Client: A tyrosine on one of the target's helices has nanobody side chains gathered all around it. What are we looking at?

Consultant: The target is a Roadblock/LAMTOR2 domain-containing protein from Thermoprotei. Every structure and effect here is a computed prediction, with no binding measurements behind it.

Client: The target sequence is: MRLEEMLAELVRKSMGELERAVVATQDGVVVAASNPSELDDLVAALGAAVVAGCDEAFKQHFSAGVSEVMVELDDGRRVLLRGLGDKILCLVTRRSPNLGLVYYLLDRYAGQLAEAGGGEGG

The starting nanobody, numbered sequentially along its chain, is: QVQLQESGGGLVQAGGSLRLSCATSTHISDLNYVAWFRQAPGKEREFVAVLFVEQGFTDYANSVKNRFTISRDNAKNTVYLQMNSLKPEDTAVYYCAALLKSAIITGVWYGVNWGQGTQVTVSS

The predicted pose of the binder on its target:
């Protein structure tokens, strides 16, 4: 299954909890998206900047990189940013999401996503 | 905190069926999800099935898909695992796990409440 199809299935299986799923390069370029739009470019760029900034800051002092960042927006939406091989998986939720379902799906599909998106190159 | 009590385990021949019950101390509508896990001797506890209560979403481990069904009875505050076409490989202690809707969630299965477990033994 292609990465775009897998991201779309992830969003569909979320029963409305996920609005959008994007895989981006470390430089913030969209690799694939669940529902292509101009917002995907913004999500990819912001996600990469956040992960890179956090990773650089914590590596310097903790000798450990950042594997995941969760951002809660003031309207109750969450943006989850997780490493996916040499790529970044970016998930945008609805307001006040069921994070249990979000994390379950992420865990359930993690290996398949890595194979399709980042696993080929890394 | 939710308290969980499993029942319905036992000895069954291969090809047979069992239904496990997980009685919850709270109304099911107060739960984020209820899941079943199992642990065979010498193995790590593994995921079997999950029901996300509000969404009605269910899913299963590949090894039990199409043989096991998770369901609920809200009036009895009970979640079930119907196990059909049982195989010797299904032999394990089965645990239910649940998480309140109000819980702070930082990852899959973190902070879940576990039941005591019920033994299922499938003879060949």
């Amino acid at each position: 299954m292609r990465l775009e199809e897998m991201l779309a299935e992830l969003v569909r299986k979320s029963m409305g909890e996920l609005e959008r799923a994007v895989v981006a390069t470390q430089d913030g370029v969209v690799v694939a998206a669940s529902n292509p739009s101009e917002l995907d470019d913004l999500v990819a760029a912001l996600g990469a900047a956040v992960v890179a900034g956090c990773d650089e800051a914590f590596k310097q002092h903790f000798s450990a990189g950042v594997s995941e960042v969760m951002v809660e927006l003031d309207d109750g939406r969450r943006v989850l940013l997780r490493g996916l091989g040499d790529k970044i998986l970016c998930l945008v939720t609805r307001r006040s999401p069921n994070l249990g379902l979000v994390y379950y799906l992420l865990d359930r599909y993690a290996g398949q996503l890595a194979e399709a998106g980042g696993g080929e190159g890394g | 905190q939710v308290q969980l009590q499993e029942s319905g385990g036992g000895l069954v021949q291969a090809g047979g069926s069992l239904r496990l019950s997980c009685a919850t101390s709270t109304h099911i509508s107060d739960l984020n999800y209820v899941a079943w896990f199992r642990q065979a001797p010498g193995k790590e506890r593994e995921f079997v099935a999950v029901l996300f209560v509000e969404q009605g979403f269910t899913d299963y481990a590949n090894s039990v898909k199409n043989r096991f069904t998770i369901s609920r009875d809200n009036a009895k505050n009970t979640v079930y695992l119907q196990m059909n076409s049982l195989k010797p490989e299904d032999t394990a202690v089965y645990y239910c796990a649940a998480l309140l809707k109000s819980a702070i969630i930082t990852g899959v299965w973190y902070g879940v409440n576990w039941g005591q477990g019920t033994q299922v033994t499938v003879s060949s």

How do they meet?

Consultant: That tyrosine, target Tyr104, touches the binder's framework Phe47, its CDR2 residues Val50, Phe52, Phe57 and Asp59, and its CDR3 residues Val108 and Trp109. Binder Gln55 hydrogen-bonds to target Glu17 and Asn98, while binder Asp59 forms a salt bridge with target Arg108.

Client: The first step edits the binder's CDR3 with L99P and I104P. What happens?

Consultant: Predicted affinity is essentially unchanged, so the start remains the running best. Neither position holds a lasting target contact before or after, although binder Ile105 loses touch with target Tyr103.

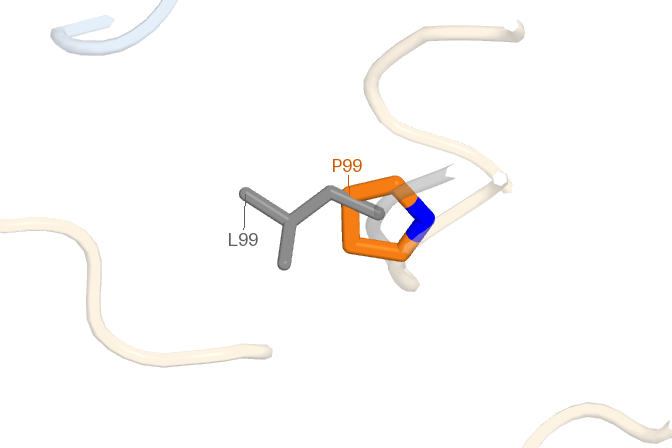
L99P has no target residue near enough to draw; close-ups show old side chains in gray, new ones in orange and target residues in blue. Dashes in these pictures mark polar contacts in a single prediction; a bond that most other predictions lack is treated as absent in the text.

Client: What about F57Q in CDR2 with G107L in CDR3?

Consultant: That ranks far lower, with no reliable placement on the target. Binder Phe57 had rested against target Met15, Leu101 and Tyr104, while binder Gly107 only grazed target Tyr103. Polar glutamine may suit that greasy patch poorly, but the edits are not separated here.

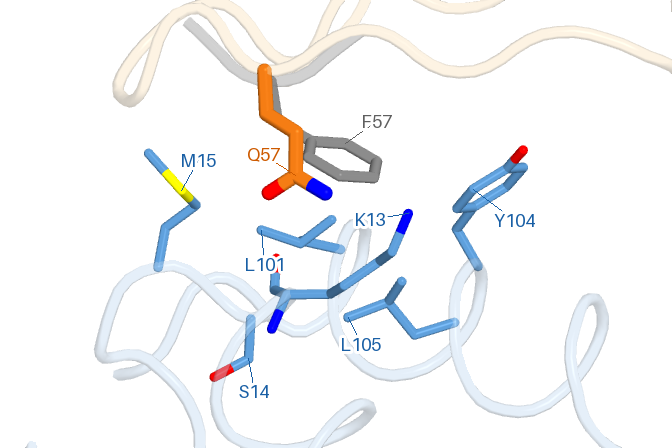
F57Q, overlaid on the earlier pose, with target Met15, Leu101 and Tyr104.

Client: And T106M, in CDR3?

Consultant: It is a better predicted binder and becomes the running best. Methionine merely brushes target Tyr103, as threonine did, so the contacts don't explain the gain.

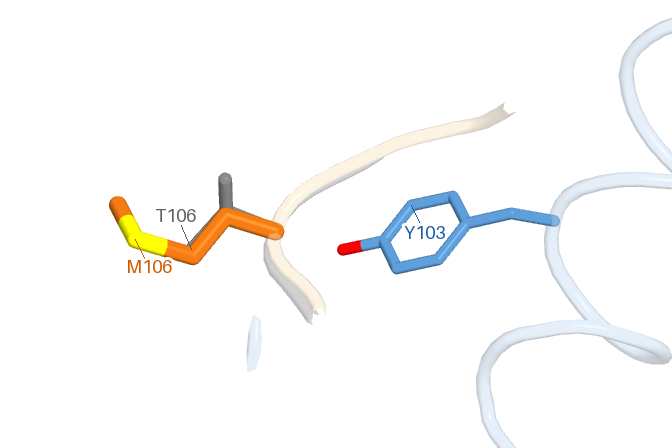
T106M beside target Tyr103.

Client: From there, M106P with G107R?

Consultant: The modelled interaction gets stronger, and both edits are carried forward. Where the old residues only skimmed target Tyr103, both new ones lie against it. Binder Pro106 also meets target Leu99, as binder Ile105 withdraws, and binder Arg107 forms a salt bridge with target Glu68. Charge pairing and a stiffer loop could each contribute.

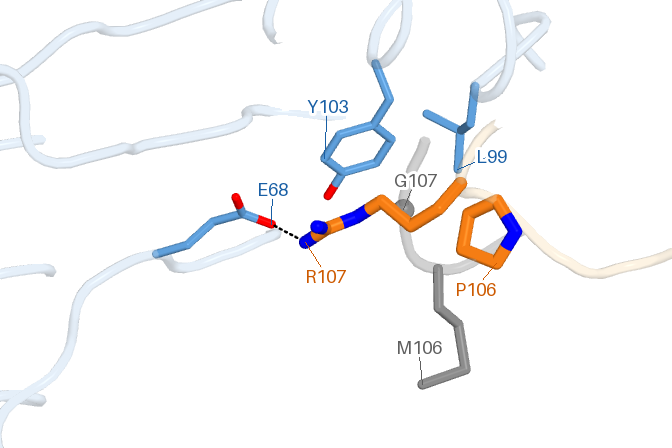
M106P and G107R with target Glu68, Leu99 and Tyr103.

Client: Next, F52Y, Q55N and F57L, all in CDR2?

Consultant: Predicted affinity decreases sharply, and the docking becomes uncertain. Binder Phe52 had covered target Gly100, Leu101 and Tyr104, beside the contacts of binder Gln55 and Phe57. An added hydroxyl, a shorter amide or a lost ring could each spoil that fit.

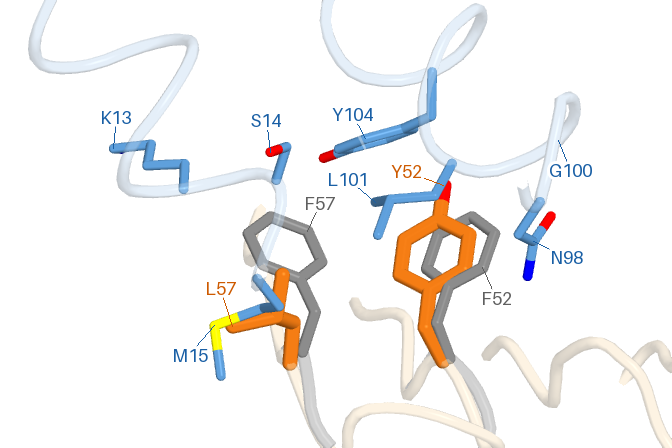
F52Y and F57L, superimposed on the earlier pose, with target Met15, Gly100, Leu101 and Tyr104.

Client: What does R107V do alone?

Consultant: It makes a much poorer predicted binder. Valine keeps neither the salt bridge to target Glu68 nor the contact with target Tyr103, and binder Pro106 comes away too. Since glycine served here earlier, I suspect the branched valine also disturbs the loop.

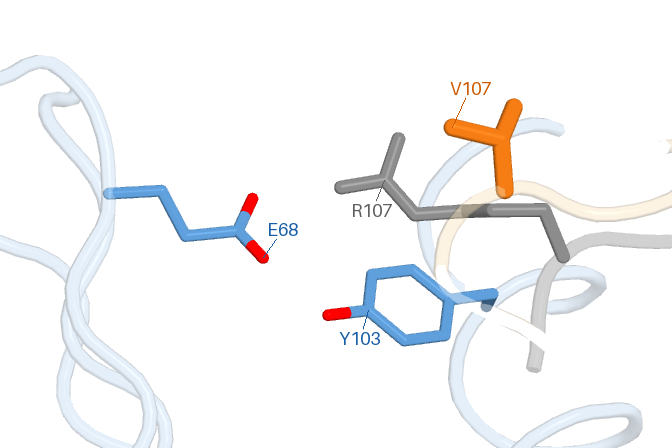
R107V with target Glu68 and Tyr103.

Client: Suppose we combine F57Y, D59S and R107E?

Consultant: The design ranks much lower and has no dependable pose. Binder Asp59 and Arg107 had paired with target Arg108 and Glu68, respectively. Serine removes one charge, glutamate reverses the other, and tyrosine brings a hydroxyl to a hydrophobic patch. Any of these might be responsible.

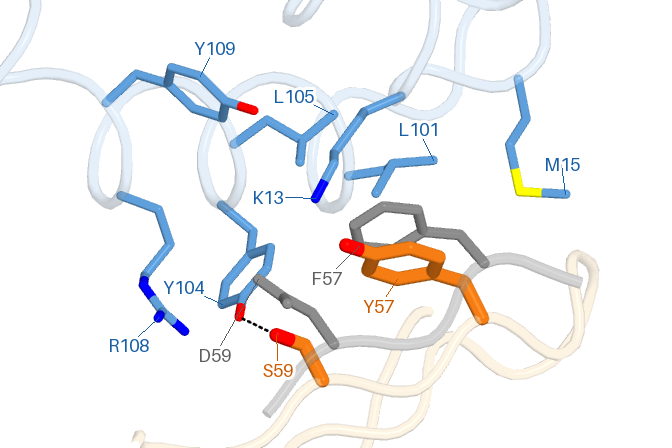
F57Y and D59S with target Met15, Leu101, Tyr104 and Arg108.

Client: How does Q55E fare?

Consultant: Predicted affinity decreases. Glutamate keeps the hydrogen bond to target Asn98 but loses the one to target Glu17, now a neighbouring negative charge. Repulsion may contribute, and binder Pro106 also slips off target Leu99 and Tyr103.

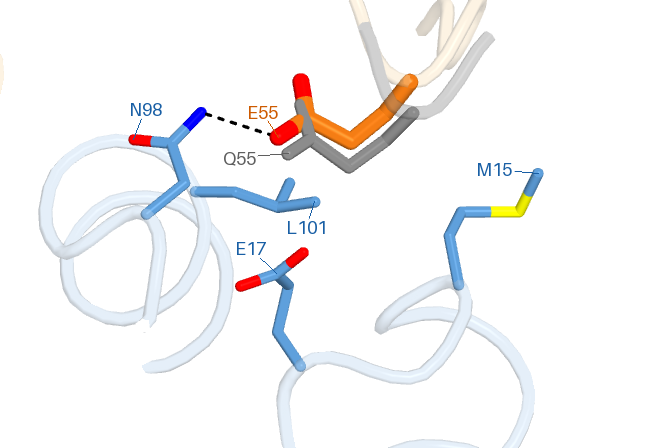
Q55E with target Met15, Glu17, Asn98 and Leu101.

Client: And Q55N together with P106G and R107S?

Consultant: The modelled interaction gets far weaker, leaving no trustworthy arrangement to inspect. Asparagine may fall short of target Glu17 and Asn98, glycine loosens CDR3, and serine cannot form a salt bridge with target Glu68. Their shares are unknown.

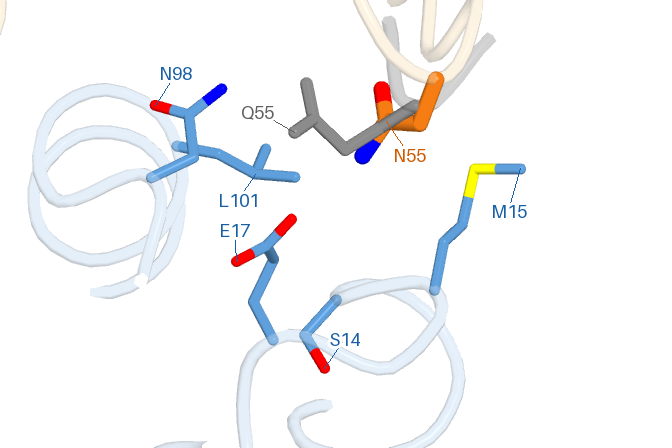
Q55N near target Met15, Glu17 and Asn98.

Client: What if the only edit is F57A?

Consultant: It ranks far below the running best. There the binder's ring spans target Lys13, Met15, Leu101, Tyr104 and Leu105, whereas alanine reaches only Leu101. That suggests this patch needs a broad hydrophobic side chain.

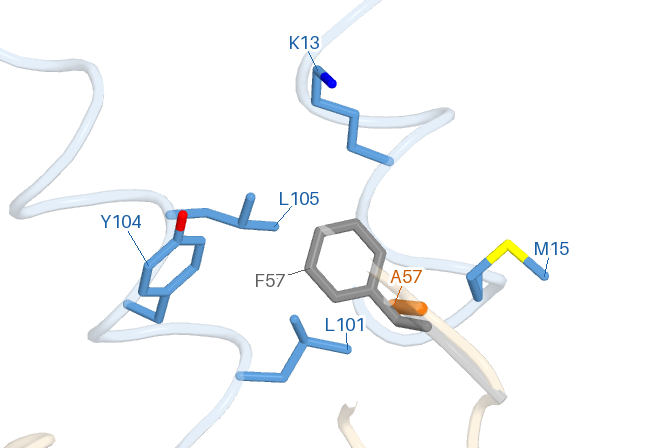
F57A with target Lys13, Met15, Leu101, Tyr104 and Leu105.

Client: Now Q55E with L100R in CDR3?

Consultant: The result is a poorer predicted binder. Binder Glu55 again trades a hydrogen bond to target Glu17 for a nearby like charge. Binder position 100 has no persistent target contact as leucine or arginine, and the pair fares much like Q55E alone.

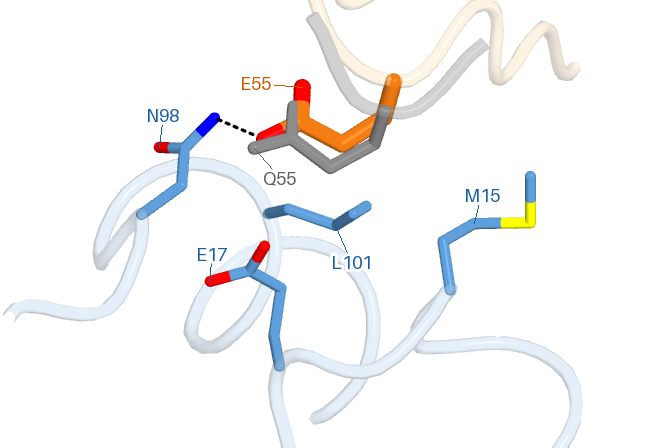
Q55E beside target Glu17, Asn98 and Leu101.

Client: What about F57Q by itself?

Consultant: Predicted affinity decreases steeply, and the binder cannot be placed with confidence. This edit therefore suffices for a large loss without G107L. Glutamine is longer than alanine, but presumably cannot replace a flat, nonpolar ring against target Met15, Leu101 and Tyr104.

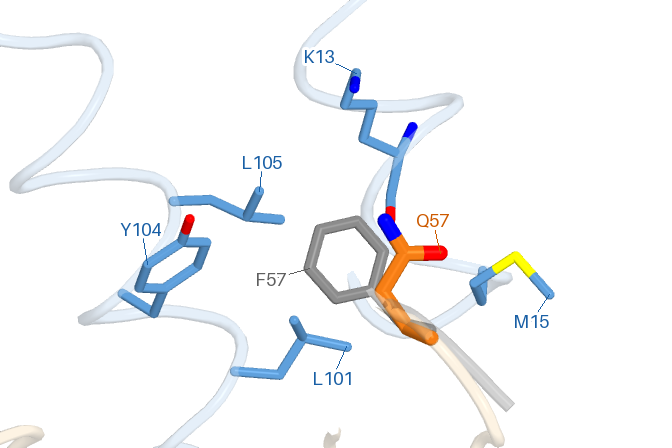
F57Q among target Met15, Leu101, Tyr104 and Leu105.

Client: How about F52R, D59Y and V108L?

Consultant: That is a far poorer predicted binder, with no settled pose. All the replaced residues had touched target Tyr104. Arginine brings charge to a nonpolar contact, tyrosine gives up the salt bridge to target Arg108, and leucine adds bulk, so the cause is ambiguous.

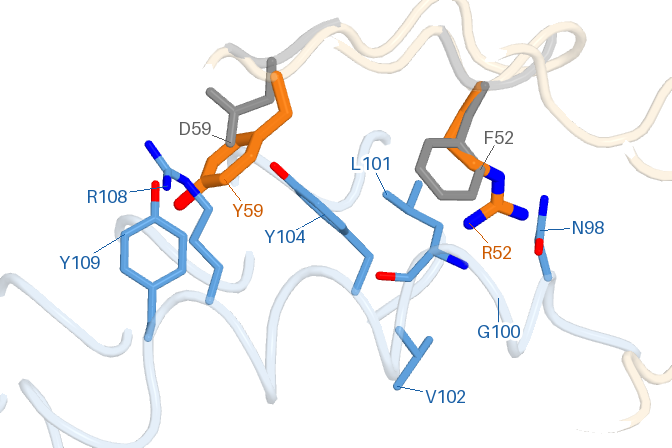
D59Y and F52R, placed on the earlier pose, with target Gly100, Leu101, Tyr104 and Arg108.

Client: And I104P, P106T and R107G?

Consultant: The modelled interaction gets weaker. Binder position 104 stays out of contact, while the restored threonine and glycine only graze target Tyr103. Binder Ile105 returns to target Leu99 and Gly100, which apparently does not make up for the proline contacts and the bridge to target Glu68.

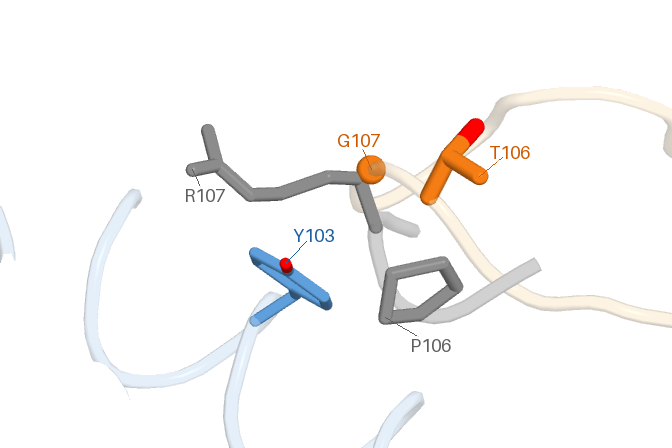
P106T and R107G near target Tyr103, with the old binder overlaid on the new pose.

Client: What comes of Q55M, R107S and W109H?

Consultant: It ranks far lower, and its position on the target is unresolved. Methionine cannot reproduce glutamine's hydrogen bonds, serine lacks the charge for target Glu68, and histidine offers target Tyr104 less surface than tryptophan. No single edit can be blamed.

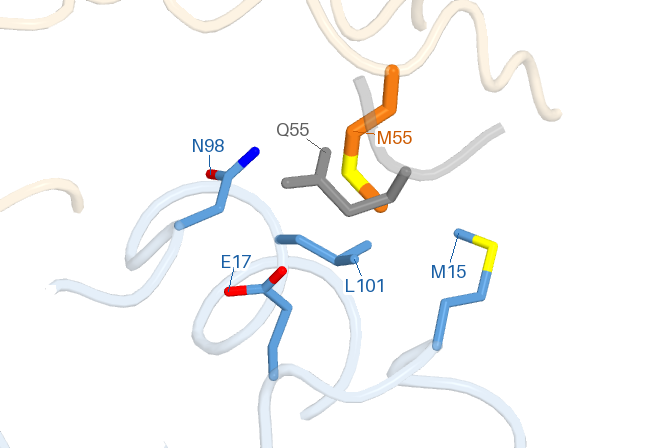
Q55M with target Met15, Glu17, Asn98 and Leu101.

Client: And F52D alone?

Consultant: Predicted affinity decreases greatly, and no convincing complex emerges. The binder's ring had lain over target Gly100, Leu101 and Tyr104. Aspartate probably covers too little of that surface and would be costly to bury without a charge partner.

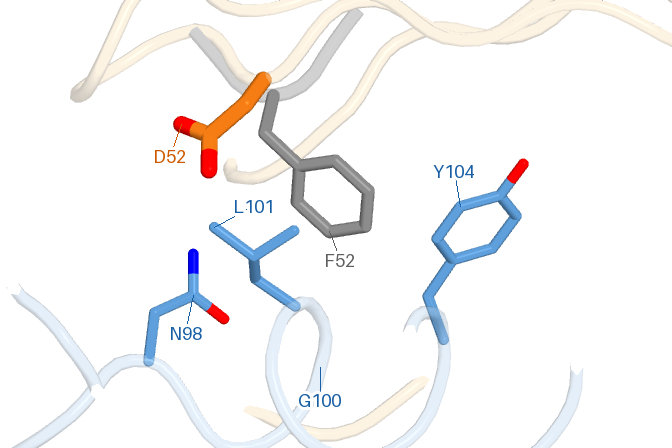
F52D, set onto the earlier pose, with target Gly100, Leu101 and Tyr104.

Client: What about Q55E, L100R and V108G together?

Consultant: This ranks higher and becomes the running best. Binder Glu55 still bonds to target Asn98 and sits near the like charge of target Glu17, and binder Arg100 makes no lasting contact. Binder Gly108 gives up valine's contacts with target Gly100 and Tyr104 and just skims target Asp107.

Because Q55E with L100R ranked lower, V108G makes the difference in this background. Removing the side chain may let CDR3 settle differently, since binder Pro106 shifts from target Tyr103 to target Gly100.

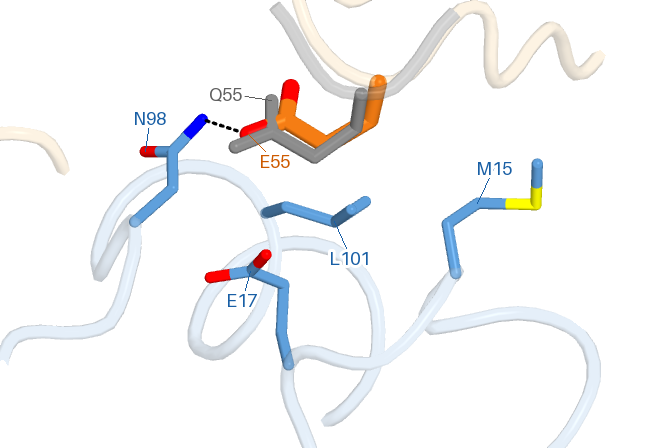
Q55E amid target Met15, Glu17, Asn98 and Leu101.

Client: Which design is best overall?

Consultant: That one, which carries Q55E, L100R, T106P, G107R and V108G. It is a far better predicted binder than the start, with a confidently modelled interface: QVQLQESGGGLVQAGGSLRLSCATSTHISDLNYVAWFRQAPGKEREFVAVLFVEEGFTDYANSVKNRFTISRDNAKNTVYLQMNSLKPEDTAVYYCAALRKSAIIPRGWYGVNWGQGTQVTVSS

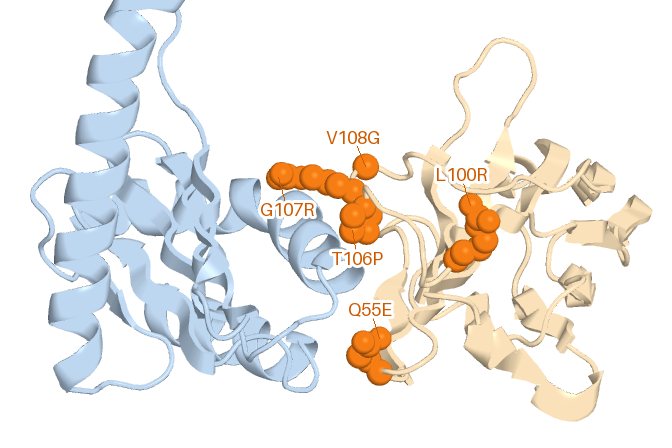
The whole final complex, with the target pale blue, the binder pale orange and side chains that differ from the start as orange spheres.

Client: So what does this target want from a binder?

Consultant: The predictions favor a hydrophobic, largely aromatic surface around target Leu101 and Tyr104. Binder Phe52 and Phe57 have the clearest support, while Phe47, Val50 and Trp109 complete that surface but are not tested individually.

Around it, they favor complementary polar groups. In the best design, binder Asp59 pairs with target Arg108, and binder Arg107 with target Glu68 and Asp107, despite target Arg82 nearby. Binder Asn32 and Glu55 hydrogen-bond to target Asn98. In CDR3, binder Pro106 against target Leu99 and Gly100 is favored together with glycine at binder position 108.

They disfavor aspartate at binder position 52, alanine or glutamine at 57, and valine at 107. Glutamate at binder position 55 deserves caution: it faces target Glu17, lowers predicted affinity alone, and comes out ahead only alongside L100R and V108G.